# A nanobody against a DUF5615 domain-containing protein

The target is a DUF5615 domain-containing protein from Bacteroidota: MKILLDANLSWRLVGLLADHFEDVKHVDRCGLPVPASDQQVWEWAKSNGFAILTCDEDFYHLVLQKGFPPKVVLLKLGNRRTRSIAQVLVSHAEELREFERDPNLGLLEIVS

The starting nanobody, numbered sequentially along its chain: EVQLVESGGGLVQAGGSLRLSCVASGIDISDNVLAWYRQPPGNERDWVATIFEDLTWYADSVKGRFTVSRDNAKNTLYLQMNSLEPEDTATYYCWDSDTQIWGQGTLVTVSS

A model of the two together, with the target as the first chain:
């Protein structure tokens, strides 16, 4: 699974997740403008075959409007430290792989 | 100039122990995502361990035998390797995710 991290998540997650997923990138470090609009992030993820990982419900609404790809993973974890977010994501890695493989699913919510 | 310098590699009998060091210069690594990788002869570089704050993760092949740690006062990353097996023979590299800089590597040879 290739993962694009939203700007509201620490770019340090790239290093923490790097060996648990096929590829991990952050919107602030992938060649997009800083800051990038939600539309720019959407089109980049679609064009490069990335799923969007975000805490921002705006991408949930984009999936409803535009469909998928890109697929969206919405984190509903509350205020969490970067290390805790990394631990939650790694613990759900198999669920994330199953989600990626399912052609009928475009949105996954992860709740803690 | 930013550099990572590994040391502590050598020839050791199976069942033995080694401690690798990676000294950073030109950067402060206290808050960085740091990792050890290894490259067995004729193979690709494999992930070994990651440390961020007090979070440590290990590849399944080294869990329970290897311990990653750091000493922020010495700006140094460590890998304690116990119960070494011939399959652990590799050049070991430290990596700083924040700067994406690699060390030069230190060779570990485990004889049967």
């Amino acid at each position: 699974m290739k993962i694009l991290l939203d700007a509201n998540l620490s770019w340090r997650l790239v290093g923490l997740l790097a060996d648990h997923f096929e590829d991990v990138k952050h919107v602030d470090r992938c060649g997009l403008p800083v800051p990038a609009s939600d539309q720019q992030v959407w089109e980049w993820a679609k064009s490069n075959g990335f799923a969007i990982l975000t805490c921002d419900e705006d991408f949930y609404h984009l999936v409803l409007q535009k469909g998928f790809p890109p697929k969206v993973v919405l984190l509903k974890l509350g205020n969490r430290r970067t290390r805790s977010i990394a631990q939650v994501l790694v613990s759900h890695a198999e669920e994330l792989r199953e989600f990626e493989r399912d052609p009928n699913l475009g949105l996954l919510e992860i709740v803690s | 100039e930013v550099q990572l310098v590994e040391s502590g590699g050598g020839l050791v009998q199976a069942g033995g122990s080694l401690r690798l060091s990676c000294v950073a210069s030109g950067i402060d690594i206290s808050d960085n995502v740091l990792a050890w990788y290894r490259q067995p002869p004729g193979n690709e570089r494999d992930w070994v361990a990651t440390i961020f704050e007090d979070l440590t993760w290990y590849a399944d092949s080294v869990k329970g035998r290897f311990t990653v740690s750091r000493d922020n006062a010495k700006n140094t990353l460590y890998l304690q390797m116990n119960s070494l097996e011939p399959e652990d023979t590799a050049t070991y590299y430290c990596w700083d995710s924040d700067t994406q800089i690699w060390g030069q590597g230190t060779l570990v040879t485990v004889s049967s």

Every structure here, and every gain, loss or tie in affinity, comes from computation rather than measurement.

## CDR3 and CDR2 against the target's helices

The first step is S97->F in CDR3, and predicted affinity increases. Serine only grazes target G15, whereas phenylalanine lies against W11, R12, V14 and G15. Glycine has no side chain, so it plausibly leaves room on the helix for a flat ring. Although binder W57 loses contact with target Q87, this variant becomes the working design.

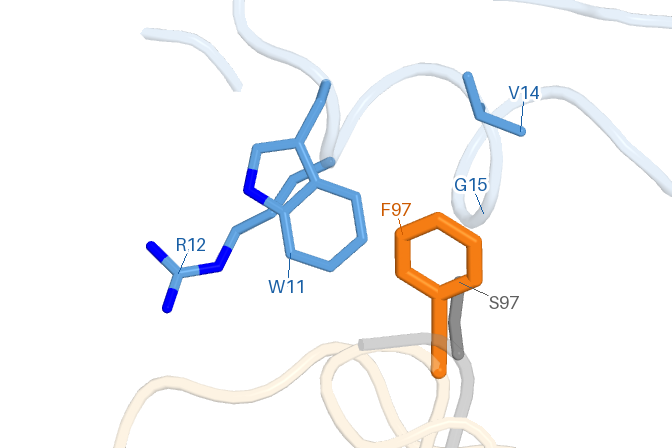
S97->F beside target W11, R12, V14 and G15, with the old side chain gray, the new one orange and target residues blue. The close-ups each come from a single predicted structure, whose polar contacts are dashed; only those that persist from model to model count as bonds in the text.

Pairing W57->L in CDR2 with F97->S lowers predicted affinity. Tryptophan rests on target L16, H20, A86 and V90, a largely nonpolar patch that leucine hardly reaches, while S97 gives up the ring's contacts. Undoing the earlier gain probably contributes, and leucine's own effect is not isolated. Neither change is kept.

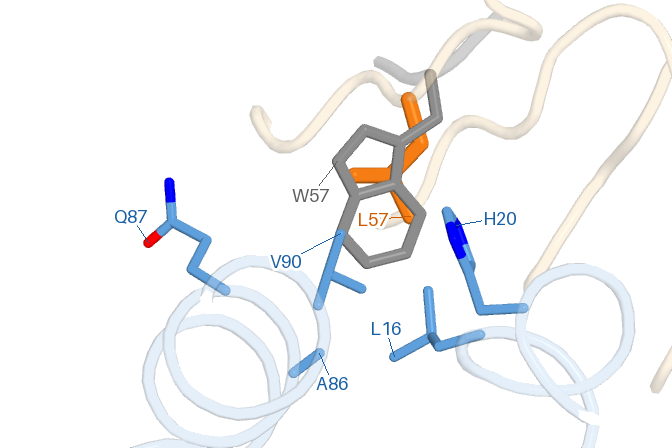
W57->L with target L16, H20, A86, Q87 and V90.

Together, L55->S in CDR2 and F97->T are predicted to diminish binding sharply. L55 had leaned on target Q87, and F97 on the stretch from W11 to G15. With small polar side chains at both positions, no reliable binding arrangement emerges. Lost packing is a likely cause, but it cannot be assigned to either change, and both are dropped.

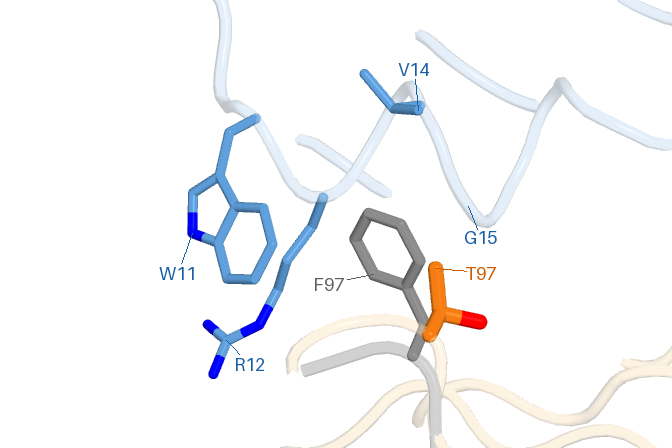
F97->T, laid onto the earlier design's pose, with target W11, R12, V14 and G15.

With F97->W, predicted affinity is essentially unchanged. The larger ring keeps target G15 and reaches A18, but leaves W11, R12 and V14. Elsewhere, binder W57 regains target Q87 and binder E53 slips off target R83. These exchanges may roughly cancel, and the working design retains F97.

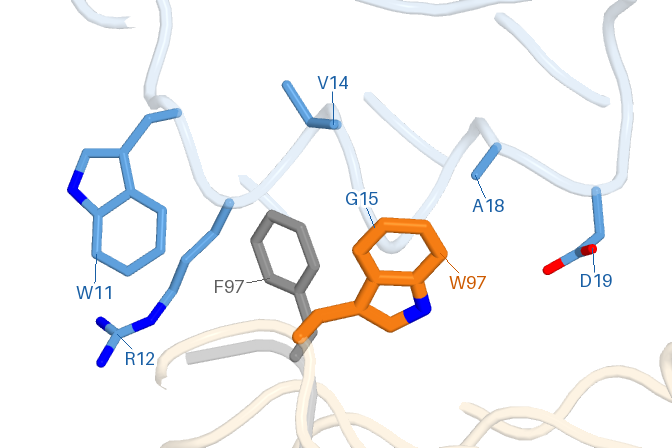
F97->W with target W11, R12, V14, G15, A18 and D19.

## Around target R12 and R83

After D98->F in CDR3, predicted affinity decreases. Aspartate packs against target W11 and forms a salt bridge with R12. Phenylalanine cannot pair with that positive charge and finds no stable contact, and the nanobody docks differently. The salt bridge may help fix its orientation, and D98 stays.

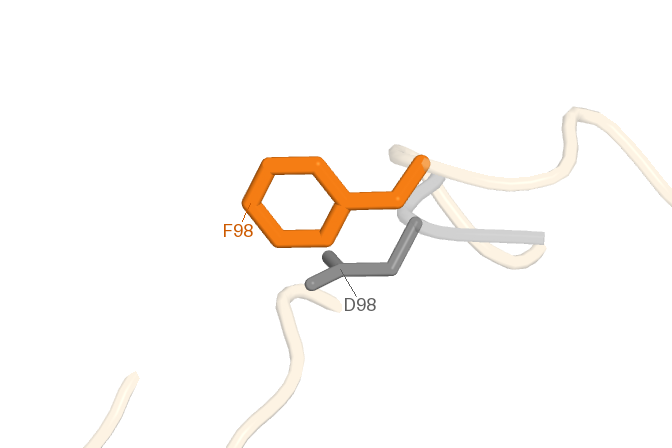
D98->F, with the old binder laid onto the new pose and no target residue close enough to draw.

The change D54->Q in CDR2 gives a much lower predicted affinity. Aspartate forms a salt bridge with target R83, while the glutamine variant has no dependable modelled placement. An amide can hydrogen-bond but carries no charge, which suggests that the ion pair matters here. The change is discarded.

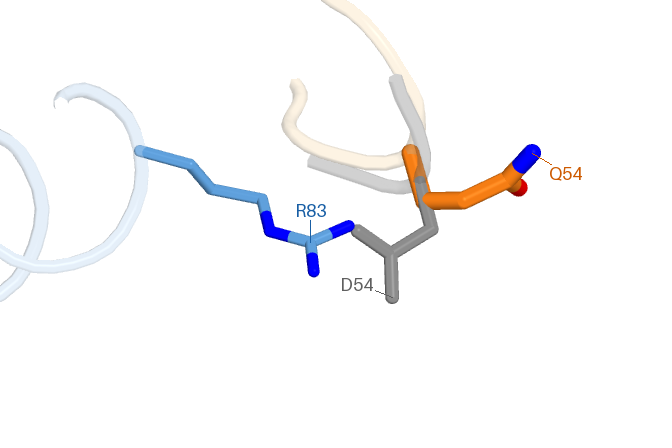
D54->Q with target R83.

For D54->E, predicted affinity holds about level. Glutamate preserves the salt bridge with target R83 and also packs against it. Since glutamate and glutamine are nearly the same size, their contrast points to charge as the important feature. With no clear gain, the working design keeps D54.

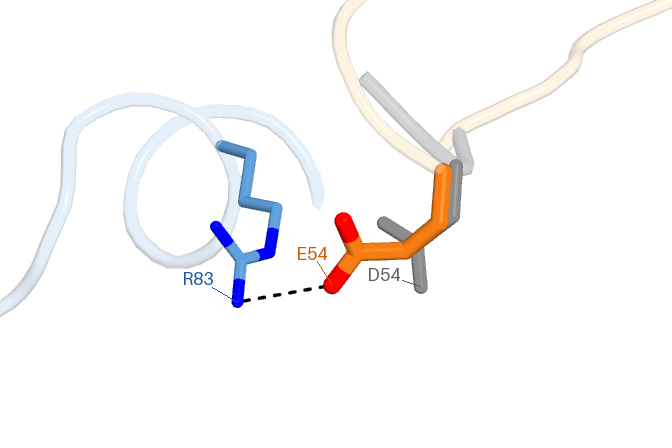
D54->E with target R83.

In CDR1, N32->E causes predicted affinity to fall steeply. Asparagine only brushes target R12, and with glutamate the complex cannot be modelled with confidence. So light a contact does not explain the loss, though N32 may help shape its loop. A nearby arginine evidently does not guarantee that an acid will suit, and N32 remains.

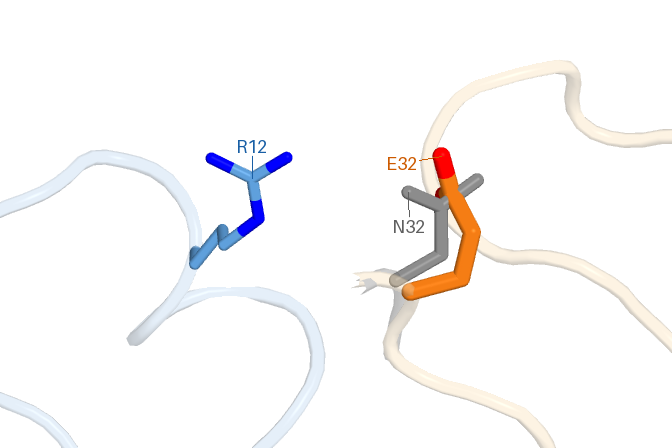
N32->E with target R12.

## The patch at target H20, A86 and V90

The step W57->F is predicted to boost binding. Phenylalanine keeps tryptophan's contacts with target H20, A86 and V90 but lets go of L16, and binder E53 comes away from target R83. The contacts alone do not explain the gain; perhaps the smaller, wholly nonpolar ring sits more comfortably. F57 joins F97 in the working design.

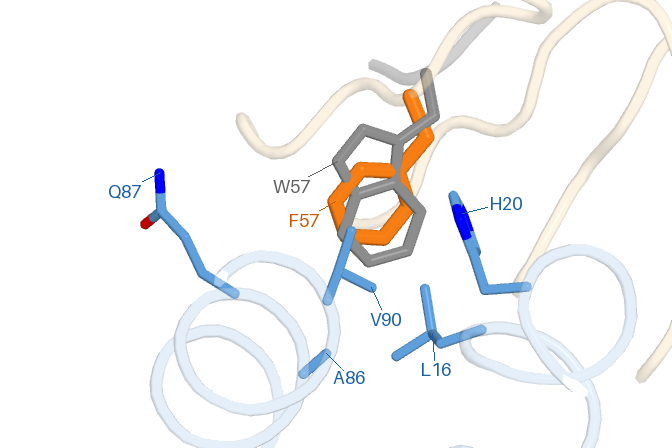
W57->F with target L16, H20, A86, Q87 and V90.

With F57->P, predicted affinity is far lower. The nanobody takes a different pose, in which proline meets target Q65 instead of H20, A86 and V90. Proline lacks the ring's reach and constrains the backbone, either of which could unseat CDR2. F57 is retained.

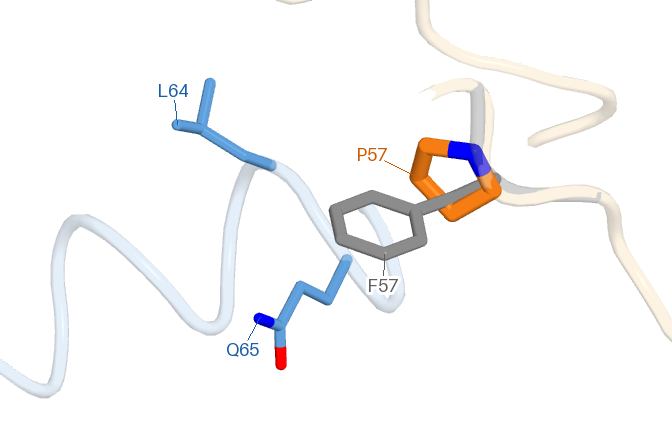
F57->P, with the old binder laid onto the new pose, beside target L64 and Q65.

## Charged and aromatic contacts across the site

Making D98->E leaves predicted affinity about where it was. Like aspartate, glutamate touches target W11 and forms the salt bridge with R12. As at binder position 54, charge seems to count for more than exact length. The working design continues with D98.

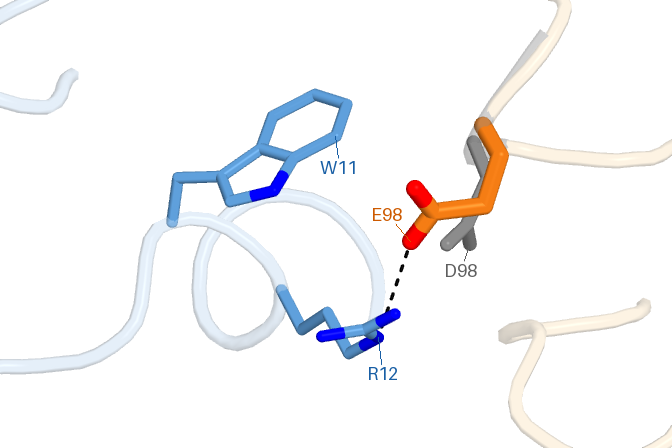
D98->E with target W11 and R12.

Predicted affinity decreases with F52->D in CDR2. Phenylalanine bridges target R12 and L16 on one helical stretch and T82 and R83 on another. Aspartate, in an altered pose, merely skims L64. Despite their charge, these arginines appear to offer this position a packing surface, as their long side chains and flat tips can lie against a ring. F52 stays.

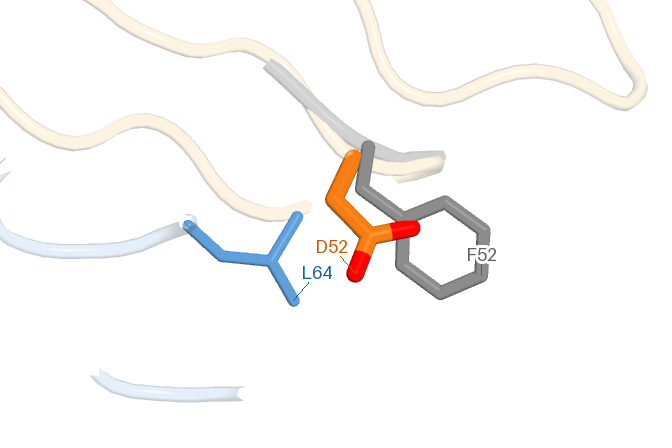
F52->D, with the old binder laid onto the new pose, beside target L64.

The change F57->R is predicted to diminish binding greatly. The ring's contacts with target H20, A86 and V90 give way to no trustworthy pose. A flexible, charged side chain is probably a poor match for this mostly nonpolar patch, and the change is set aside.

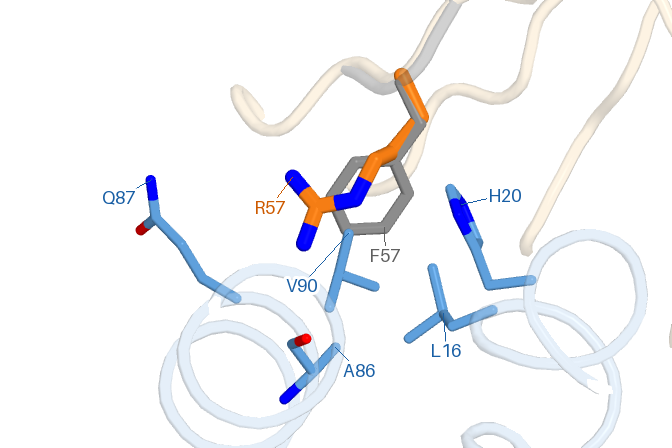
F57->R, laid onto the earlier design's pose, with target L16, H20, A86, Q87 and V90.

## The loops bordering the interface

When D31->N in CDR1 is combined with T99->N in CDR3, predicted affinity is higher. Position 31 keeps its backbone hydrogen bond to target R12, an interaction that needs no side-chain charge. Position 99 has no lasting target contact before or after. Binder E53 returns to target R83, while binder D98 leaves target W11. These shifts do not clearly explain the gain, and neither change can be credited alone. Both enter the working design.

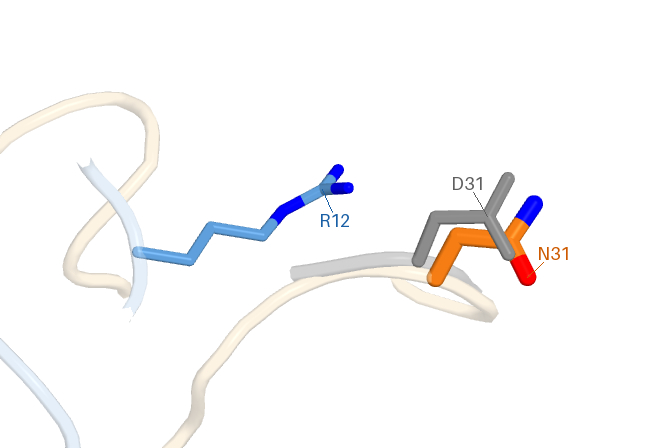
D31->N with target R12.

With F97->Y, predicted affinity decreases markedly. Tyrosine abandons target W11, R12 and V14, packs against G15 and A18, and hydrogen-bonds to D19, while binder D98 regains target W11. Tryptophan shifted similarly without penalty, so lost packing is not a sufficient explanation. The hydroxyl may be costly to bury, or may disturb target D19, which already hydrogen-bonds to binder Y37. F97 is kept.

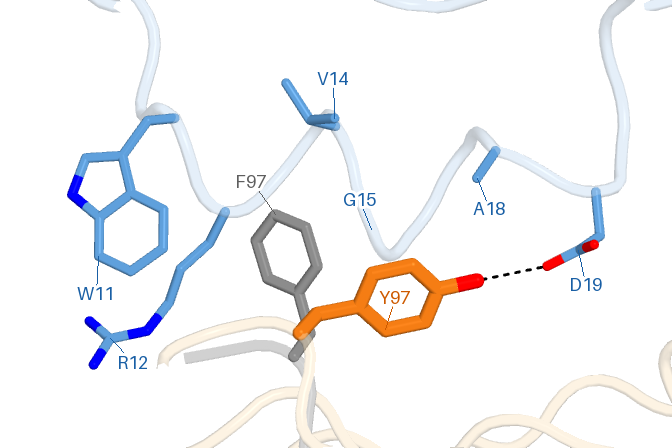
F97->Y with target W11, R12, V14, G15, A18 and D19.

The step L55->F also gives a much lower predicted affinity. Both side chains rest against target R83 and Q87, but neighboring binder D54 loses its packing on R83, while binder D98 regains target W11. The ring may crowd CDR2, although these small contact changes hardly account for so large a loss. L55 remains.

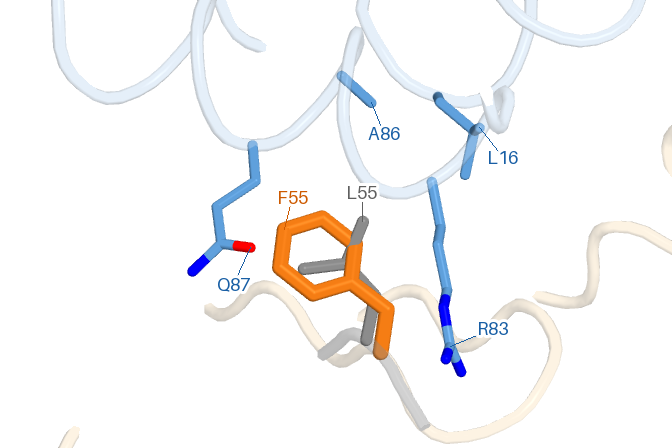
L55->F with target L16, R83, A86 and Q87.

## What the target asks of a binder

The best design overall carries D31->N, W57->F, S97->F and T99->N. Its predicted affinity is far higher than at the start, and its interface is modelled with confidence.

Its sequence is: EVQLVESGGGLVQAGGSLRLSCVASGIDISNNVLAWYRQPPGNERDWVATIFEDLTFYADSVKGRFTVSRDNAKNTLYLQMNSLEPEDTATYYCWDFDNQIWGQGTLVTVSS

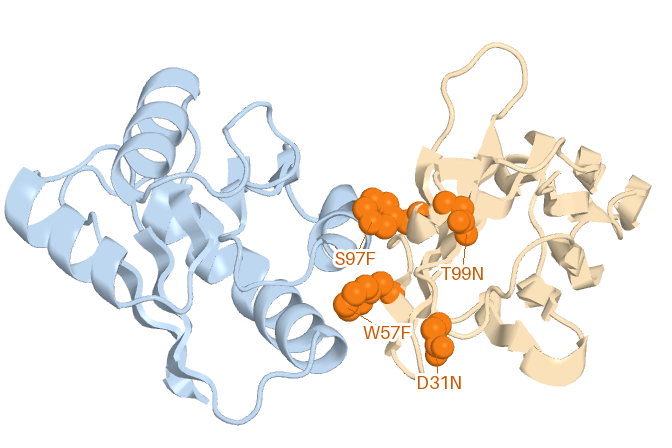
The final complex, with the target pale blue, the binder pale orange and side chains that differ from the start as orange spheres.

The predictions favor aromatic packing on the target's helices, flanked by salt bridges. Phenylalanine suits binder position 97 over target W11, R12, V14 and G15, where tryptophan does about as well. It also suits position 52 among target R12, L16, T82 and R83, and position 57 against target H20, A86 and V90. Binder positions 54 and 98 favor an acid, either aspartate or glutamate, to pair with target R83 and R12 respectively.

Leucine is preferred at binder position 55, beside target R83 and Q87, and asparagine at 32. The asparagines at 31 and 99 are supported only as a pair. Binder V33, Y37, W47 and E53 complete the modelled interface, with the framework residues Y37 and W47 meeting target D19, but alternatives to these are untested.

The predictions argue against removing the charge at binder position 54 or 98, adding an acid at 32 or 52, placing proline or arginine at 57, and using phenylalanine at 55 or tyrosine at 97. An extra hydrogen bond or a larger ring does not by itself raise predicted affinity on this surface.